# Nanobody variants against Enterocin A Immunity

The target is Enterocin A Immunity from Leuconostoc fallax.

Target sequence: MNKKDTALFSAIDIAYNDPDVKDNADLARILLNSAKALENGVNRQTIKTKLNNAIVGYSLTHNMKLPAAIVKLHQIISPSAEFSRGIPAIGQWLSR

Starting nanobody (both chains are numbered sequentially, not by an antibody scheme): QVQLVESGGGSVQPGGSLRLSCVVSGYTFRLVIVGWFRQVPGKGLEWVSGILWNDGTTYYADSVKGRFTISQDNAKNTVYLQMNSLKPEDTAMYYCAALITGPYTGALYEYWGKGTQVTVSS

This is the structural model for those sequences.
């Protein structure tokens, strides 16, 4: 896996190990499926899109509620993620 | 100051149609998903339909598939729920809800409208 694939795998792993996620079978399955796809060489952007869709689909069936760890993961996989090396990222409102 | 405002509710006979609207305003970042939910007095909240804002992917509860259609007008920040072949079981208060990213953190926040009543009776 290249550097960007490893970063995505790590973000998924952090979310998976959060107690509020790990004890939630539906969320745990969503994250495990994404990690397995990444290990199997599925394109990183395809995984991000499918993972985002699964997260929001989960929210629909759970009264729009998401664990904080899943919200953080969504921030990382969003096309407008604010994270950058050593400098706080500027939010999507700057990029539209 | 995010606001979700539902409209289009009313009374119809079985087999009739109604179109609900949800206007989302006051956000400064990105609308992620809008969903419709309904509640009958004395019962829990039931999910009805949802739409992903960025690509228009739609979702439906089994109880409304084939009868209800969700759609969006991105220019107006509006989501519609076309409800056809209405049944007495569809009588409920209908709420729209949205997940919206915040302008500074990218965090997701949930917002709810106050609801619009749909009554289906003969």
């Amino acid at each position: 896996m290249n550097k960007k694939d490893t970063a995505l795998f790590s973000a998924i792993d952090i979310a998976y190990n959060d107690p509020d996620v790990k004890d939630n079978a539906d969320l745990a399955r969503i994250l495990l499926n994404s990690a397995k796809a990444l290990e199997n060489g599925v394109n990183r952007q395809t995984i991000k899109t499918k993972l985002n869709n699964a997260i929001v689909g989960y929210s629909l069936t759970h009264n729009m509620k998401l664990p904080a760890a899943i919200v953080k993961l969504h921030q990382i996989i969003s096309p407008s993620a604010e994270f950058s090396r050593g400098i706080p990222a500027i939010g999507q409102w700057l990029s539209r | 100051q995010v606001q979700l405002v539902e409209s289009g509710g009313g009374s119809v006979q079985p087999g009739g149609s109604l179109r609900l609207s949800c206007v989302v305003s006051g956000y400064t970042f990105r609308l992620v998903i809008v969903g419709w939910f309904r509640q009958v007095p004395g019962k829990g909240l039931e999910w009805v339909s949802g739409i992903l804002w960025n690509d228009g992917t739609t979702y439906y509860a089994d109880s409304v598939k084939g009868r209800f259609t969700i759609s969006q007008d991105n220019a107006k920040n509006t989501v519609y729920l076309q409800m056809n072949s209405l049944k007495p079981e569809d009588t409920a208060m209908y709420y729209c809800a949205a997940l919206i990213t915040g302008p500074y953190t990218g965090a997701l926040y949930e917002y709810w409208g106050k609801g619009t009543q749909v009554t289906v009776s003969s």

Every structure and outcome here is a computed prediction, untested by experiment.

## The central face and its borders

Problem: The starting nanobody is our parent sequence. Its I33 (CDR1) rests on target V56 and L60, G50 (CDR2) grazes L60, and Y104 (CDR3) has no lasting contact. Is I33L+G50S+Y104K predicted to outperform it?

Solution: No, it is predicted to underperform and cannot be placed reliably on the target. Reshaping two residues beside target L60 may spoil a close fit.

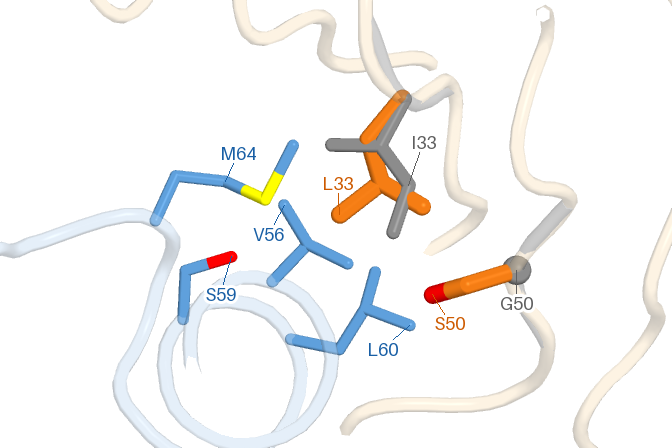
I33L and G50S on the parent's pose near target V56 and L60, with old side chains gray, new ones orange and target residues blue. These views use one predicted model apiece and draw its polar contacts as dashes; the text goes by what most predictions agree on, which may be fewer bonds.

Problem: In F29Y+D55G+A107S+Y109E, only the binder's A107 (CDR3) starts with a consistent contact, lightly touching target V71 and Q75. True or false: predicted binding changes very little.

Solution: True. The pose shifts, Y29 meets target F83, and S107 forms a backbone hydrogen bond to target Q75, while G55 and E109 stay uninvolved. New contacts need not bring a net gain, and the parent sequence stays.

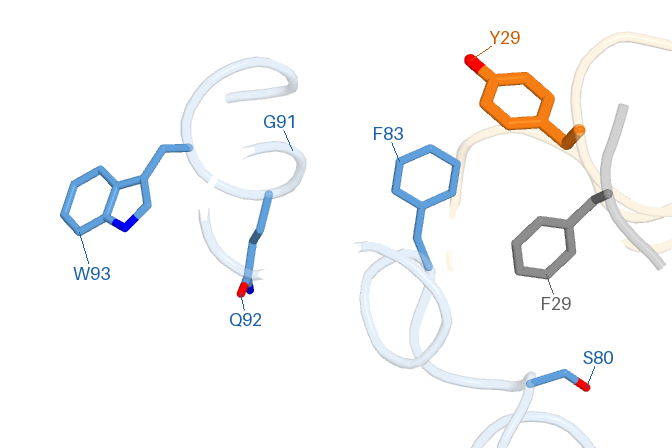
F29Y near target S80, F83 and W93.

Problem: The binder's F29 (CDR1) has no stable partner, while in CDR3 A98 brushes target M64 and L99 presses against it. Up, down or flat: predicted binding after F29W+A98P+L99I?

Solution: Down, with no dependable pose. Proline removes a backbone hydrogen-bond donor and isoleucine branches nearer the backbone, so either could distort the base of CDR3.

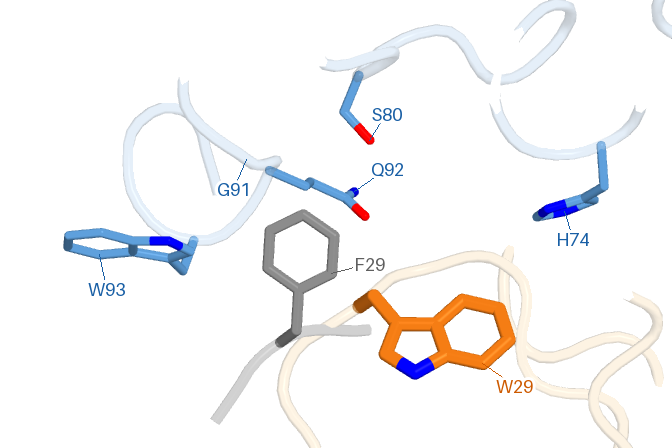
F29W on the parent's pose near target S80, Q92 and W93.

Problem: The binder's R30 skims target S78, P79 and S80, L52 lies against N53 and V56, G106 skims H74 and Q75, and E110 forms a salt bridge with K65. What is the predicted outcome of R30Y+L52I+G106I+E110D?

Solution: A reduction, and the placement becomes uncertain. Isoleucine may fit poorly at 52 or restrict the loop at 106, but the edits cannot be separated.

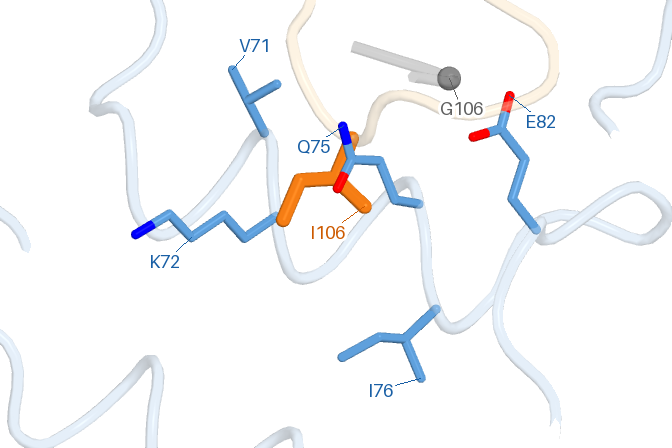
G106I on the parent's pose near target V71, K72 and Q75.

Problem: The binder's I33, G50 and Y59 all border target L60, G50 only faintly, and L108 sits against target V71 and H74. Is I33F+G50K+Y59P+L108F expected to outperform the parent sequence?

Solution: No, it is expected to underperform, and no convincing complex emerges. Phenylalanine and lysine probably crowd target L60, while proline may disturb the strand at 59.

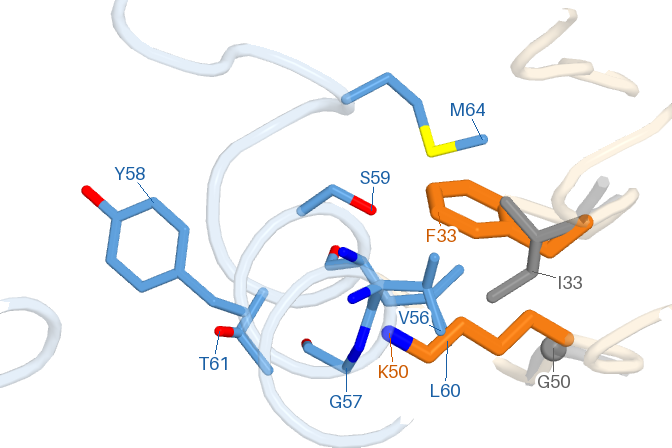
I33F and G50K on the parent's pose near target V56, L60 and T61.

## Contacts with target M64, K65 and H74

Problem: The binder's F29 is unengaged, G35 just reaches target L60 and M64, and L108 leans on V71 and H74. True or false: F29Y+G35P+L108M changes predicted binding very little.

Solution: False; predicted binding deteriorates and the pose is unresolved. F29Y has appeared in a neutral variant, so suspicion falls on proline in a strand and on the more flexible methionine.

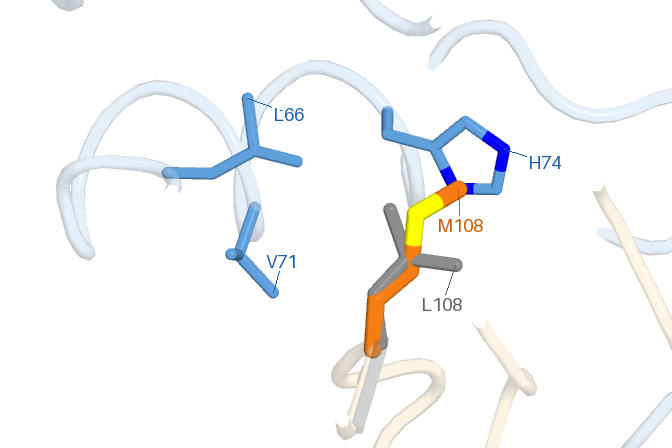
L108M on the parent's pose near target L66, V71 and H74.

Problem: The binder's F29 lacks a regular partner, I33 covers target V56 and L60, and E110 pairs with K65. Up, down or flat: predicted binding after F29N+I33L+E110L?

Solution: Down, without a trustworthy placement. Leucine cannot form the salt bridge, but that loss is not tested alone, and I33L also appears in an earlier weaker variant.

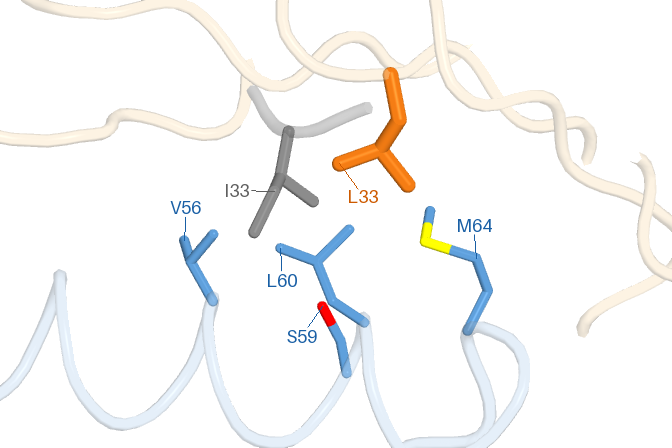
I33L near target V56, L60 and M64.

Problem: The binder's V32 (CDR1) grazes target V56 and H74, L52 contacts N53 and V56, and L99 contacts M64. What is the modelled outcome of V32I+L52N+L99P?

Solution: A reduction, with no clear docking position. Replacing two leucines with a polar amide and a proline plausibly removes nonpolar cover from target V56 and M64.

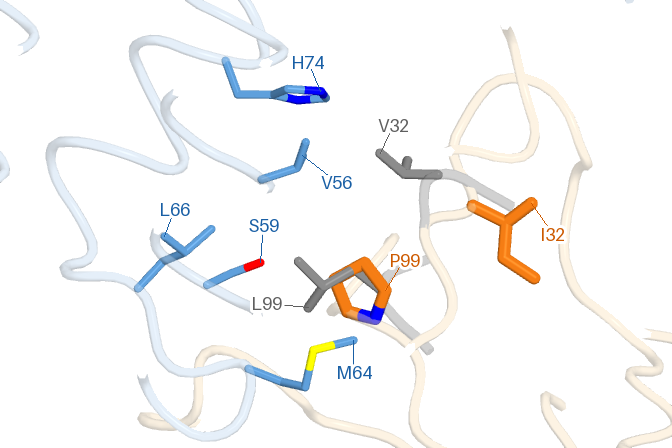
L99P and V32I on the parent's pose near target V56, M64 and H74.

Problem: The binder's F29 and Y104 hold no consistent contacts, whereas L108 nestles against target V71 and H74. Is F29G+Y104R+L108F predicted to outperform the parent sequence?

Solution: No, it is predicted to underperform, and its position is indeterminate. The ring may fit less well than leucine at 108, or glycine may loosen CDR1.

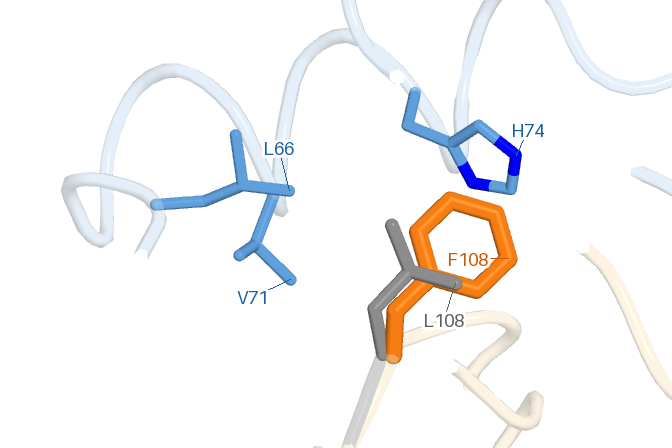
L108F on the parent's pose near target L66, V71 and H74.

## CDR1 and the target loop around P79

Problem: The binder's F29 is unpartnered, R30 brushes target S78 through S80, I33 meets V56 and L60, and G106 brushes H74 and Q75. True or false: F29S+R30L+I33L+G106N changes predicted binding very little.

Solution: False; predicted binding deteriorates, leaving no credible pose. All three variants with I33L fare worse, which suggests leucine's shape is unsuitable there, although other edits always accompany it.

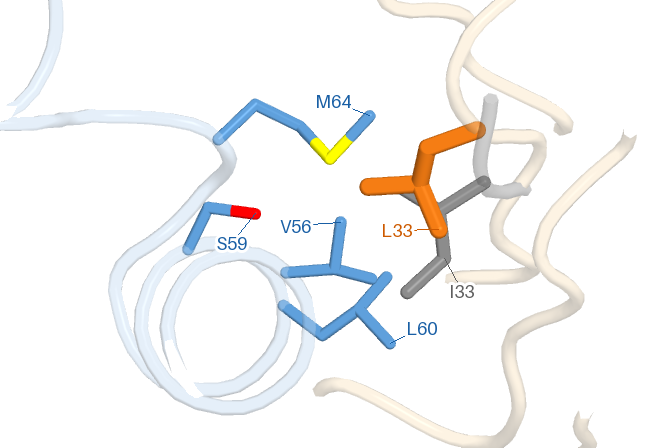
I33L near target V56, S59 and L60.

Problem: The binder's F29 and P103 have no persistent contacts, R30 skims the target's P79 loop, and A97 abuts target M64. Up, down or flat: predicted binding after F29Y+R30H+A97W+P103S?

Solution: Down, and the complex is poorly defined. Tryptophan may simply be too large for the space alanine occupies beside target M64.

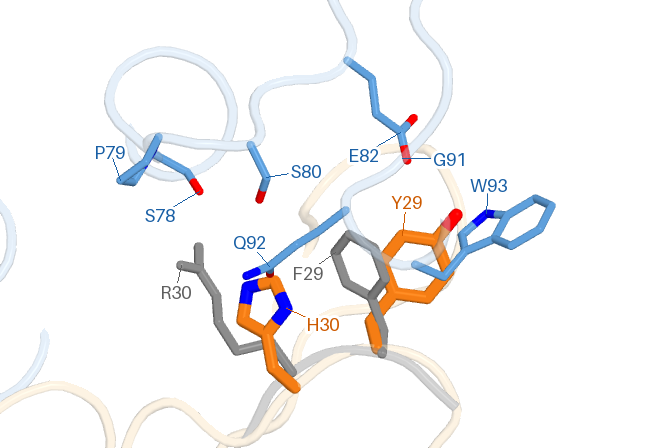
R30H and F29Y on the parent's pose near target S78, P79 and S80.

Problem: The binder's T28, F29 and Y104 make no lasting contacts, and T101 (CDR3) lightly touches target H74. What is the predicted outcome of T28K+F29Y+T101I+Y104F?

Solution: A reduction, with no reliable placement. The contacts offer little explanation, since these residues hardly engage the target.

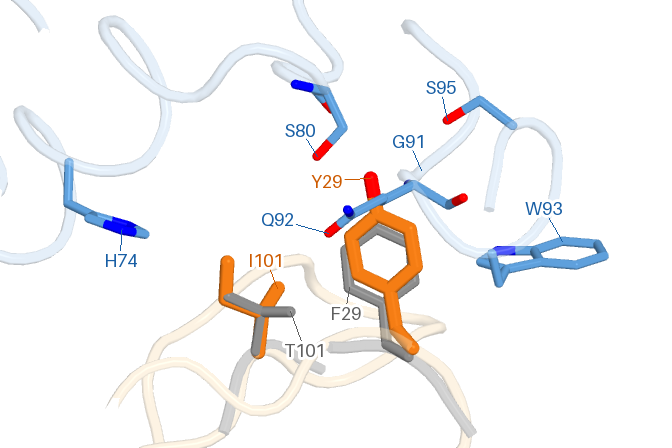
F29Y and T101I on the parent's pose near target H74, S80 and W93.

Problem: The binder's R30 grazes target S78 through S80, G50 grazes L60, and L52 rests on N53 and V56. Is R30P+G50A+L52I expected to outperform the parent sequence?

Solution: No, it is expected to underperform, and no pose stands out. Even a methyl group at 50 might crowd target L60, though the proline or isoleucine could equally be responsible.

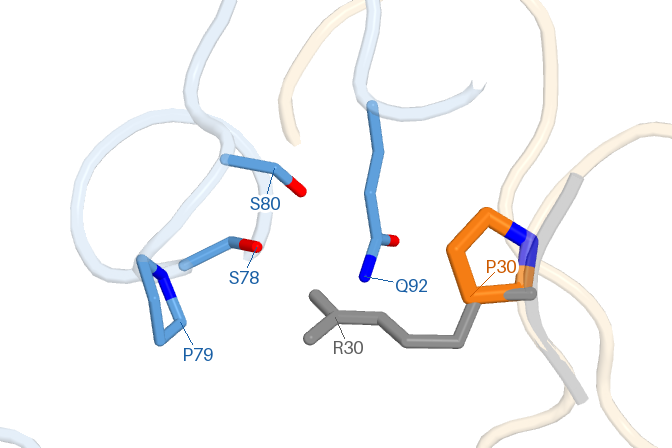
R30P on the parent's pose near target S78, P79 and S80.

## CDR3 between target M64 and Q75

Problem: The binder's R30 just reaches the target's P79 loop, G106 just reaches H74 and Q75, and E110 bridges to K65. True or false: R30L+G106S+E110L changes predicted binding very little.

Solution: False; predicted binding deteriorates and the docking is doubtful. Leucine may suit neither polar neighborhood, and CDR3 may need glycine's backbone freedom at 106.

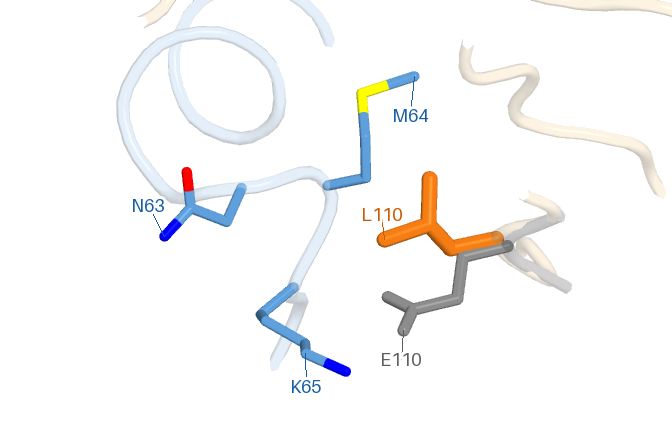
E110L on the parent's pose near target N63, M64 and K65.

Problem: The binder's L99 lies on target M64, T105 brushes Q75, and G106 brushes H74 and Q75. Up, down or flat: predicted binding after L99I+T105N+G106R?

Solution: Down, with the placement unsettled. Isoleucine, asparagine, serine and arginine at 106 all occur in weaker variants, consistent with a tight turn that prefers glycine.

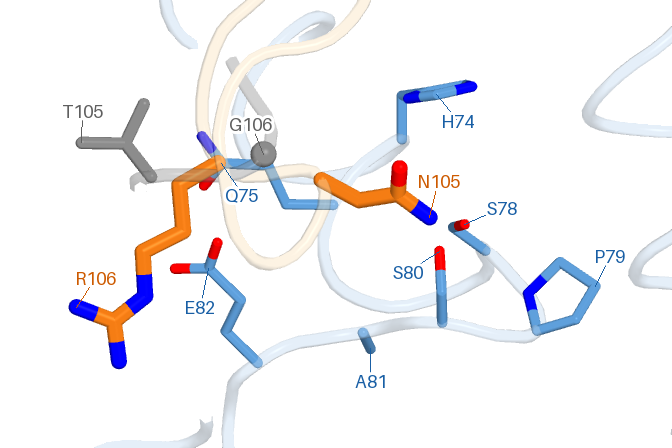
G106R and T105N on the parent's pose near target H74, Q75 and S78.

Problem: The binder's V32 skims target V56 and H74, A107 skims V71 and Q75, and E110 forms its salt bridge with K65. What is the predicted outcome of V32D+A107P+E110S?

Solution: A large predicted improvement, and this variant becomes the parent sequence. The pose shifts: P107 settles against target Q75, S110 against M64, and L99 gains V56, while D32 only grazes N52, V56 and H74.

Proline may steady CDR3, and the short serine may let it approach target M64, but no edit can be credited alone. The salt bridge is evidently dispensable in this pose, so losing it need not explain the earlier results at 110.

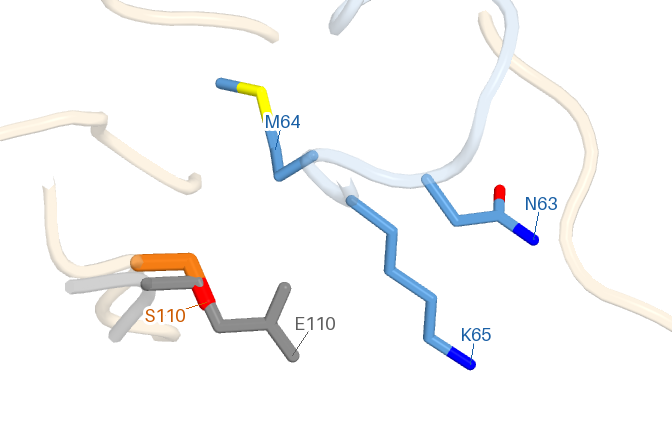
E110S near target N63, M64 and K65.

Problem: In the parent sequence, I33 contacts target V56 and L60, S110 contacts M64, and P103 and Y109 have no regular partners. Is I33A+P103A+Y109Q+S110P predicted to outperform it?

Solution: Yes, it is predicted to outperform, and it becomes the parent sequence. A33 keeps target L60, P110 keeps M64, and A103 and Q109 remain unengaged. The binder's D32 and L52 gain contact with target V56, and N54 hydrogen-bonds to N53. In the framework, F37 and W47 lose target L60, and W112 loses N63.

A smaller residue at 33 may let the neighboring loops close in, which would fit the poorer results with leucine and phenylalanine. Proline at 110 may also stiffen CDR3.

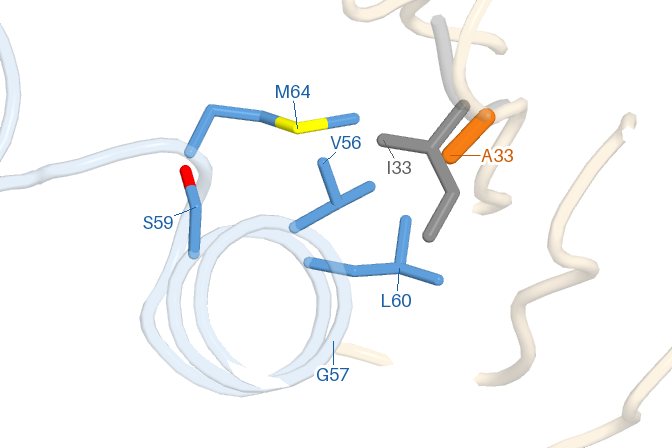
I33A near target V56, L60 and M64.

## CDR2 and the target helix around V56

Problem: The binder's F29 now rests against target P79 and S80, L52 against N53 and V56, and A97 against M64. True or false: F29M+L52Q+A97R changes predicted binding very little.

Solution: False; predicted binding deteriorates sharply, and no dependable pose remains. Arginine probably brings unwanted bulk and charge beside target M64, while the other edits sacrifice an aromatic ring and a nonpolar contact.

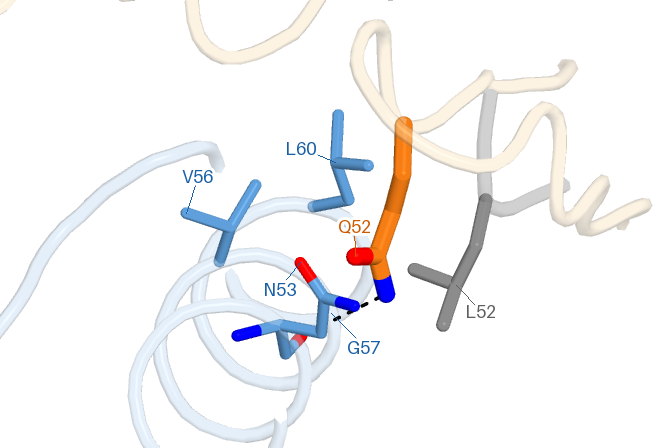
L52Q near target N53, V56 and L60.

Problem: The binder's G50 grazes target L60, L52 meets N53 and V56, N54 hydrogen-bonds to N53, and Y104 now lies against S84. Up, down or flat: predicted binding after G50D+L52F+N54S+Y104L?

Solution: Far down, with no convincing placement, so the parent sequence stays. Aspartate may bury a charge beside target L60, phenylalanine may overfill the space at V56, and serine may be too short to reach N53.

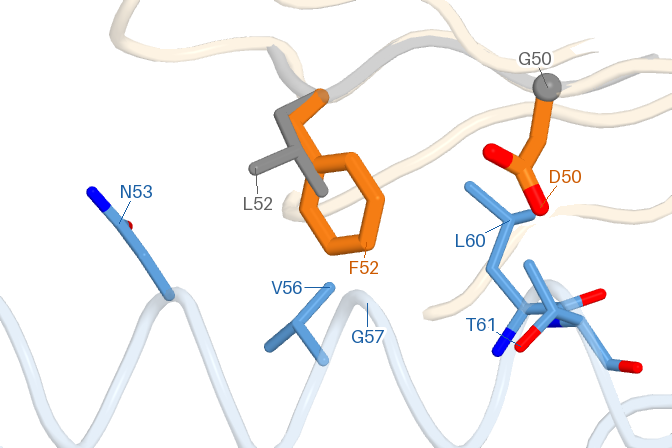
L52F and G50D on the parent's pose near target N53, V56 and L60.

## The whole interface

The best design carries V32D+I33A+P103A+A107P+Y109Q+E110P. Its predicted binding is far better than the starting nanobody's, and its modelled interface is moderately confident.

Final sequence: QVQLVESGGGSVQPGGSLRLSCVVSGYTFRLDAVGWFRQVPGKGLEWVSGILWNDGTTYYADSVKGRFTISQDNAKNTVYLQMNSLKPEDTAMYYCAALITGAYTGPLQPYWGKGTQVTVSS

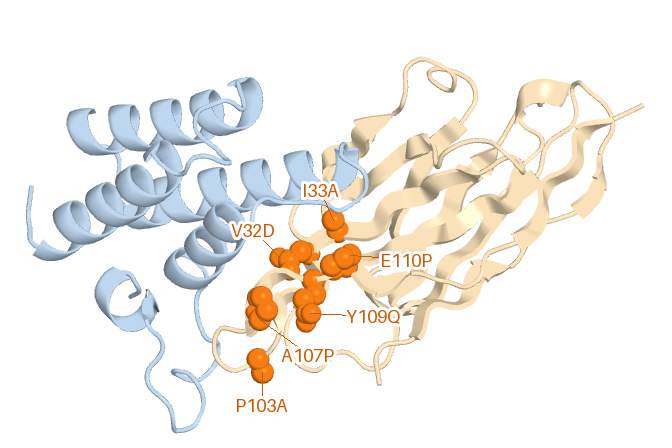
The final complex, with the target pale blue, the binder pale orange and side chains that differ from the start as orange spheres.

The predictions favor close, largely nonpolar cover for target V56, L60 and M64. The binder's L99 spans that patch, with leucine at 52 against V56, alanine at 33 and tyrosine at 59 against L60, and A97, P110 and the framework aromatics F37 and W112 around M64. The binder's D32 also meets V56, and W47 meets target T61.

Around this center, they favor proline at 107 against target Q75, and leucine at 108 and threonine at 101 against H74. Hydrogen bonds join the binder's N54 to target N53, and its T105 to Q75 through the backbone. The aromatics F29 and Y104 reach target P79, S80 and S84.

Because every edit comes in a group, preferences at single positions remain inferences. The predictions favor keeping glycine at 50 and 106 and leucine at 52, 99 and 108, and they require no salt bridge to target K65. They argue against leucine or phenylalanine at 33, bulk or charge at 97, and proline at 35, 59, 98 or 99, where it may disrupt the backbone that supports the interface.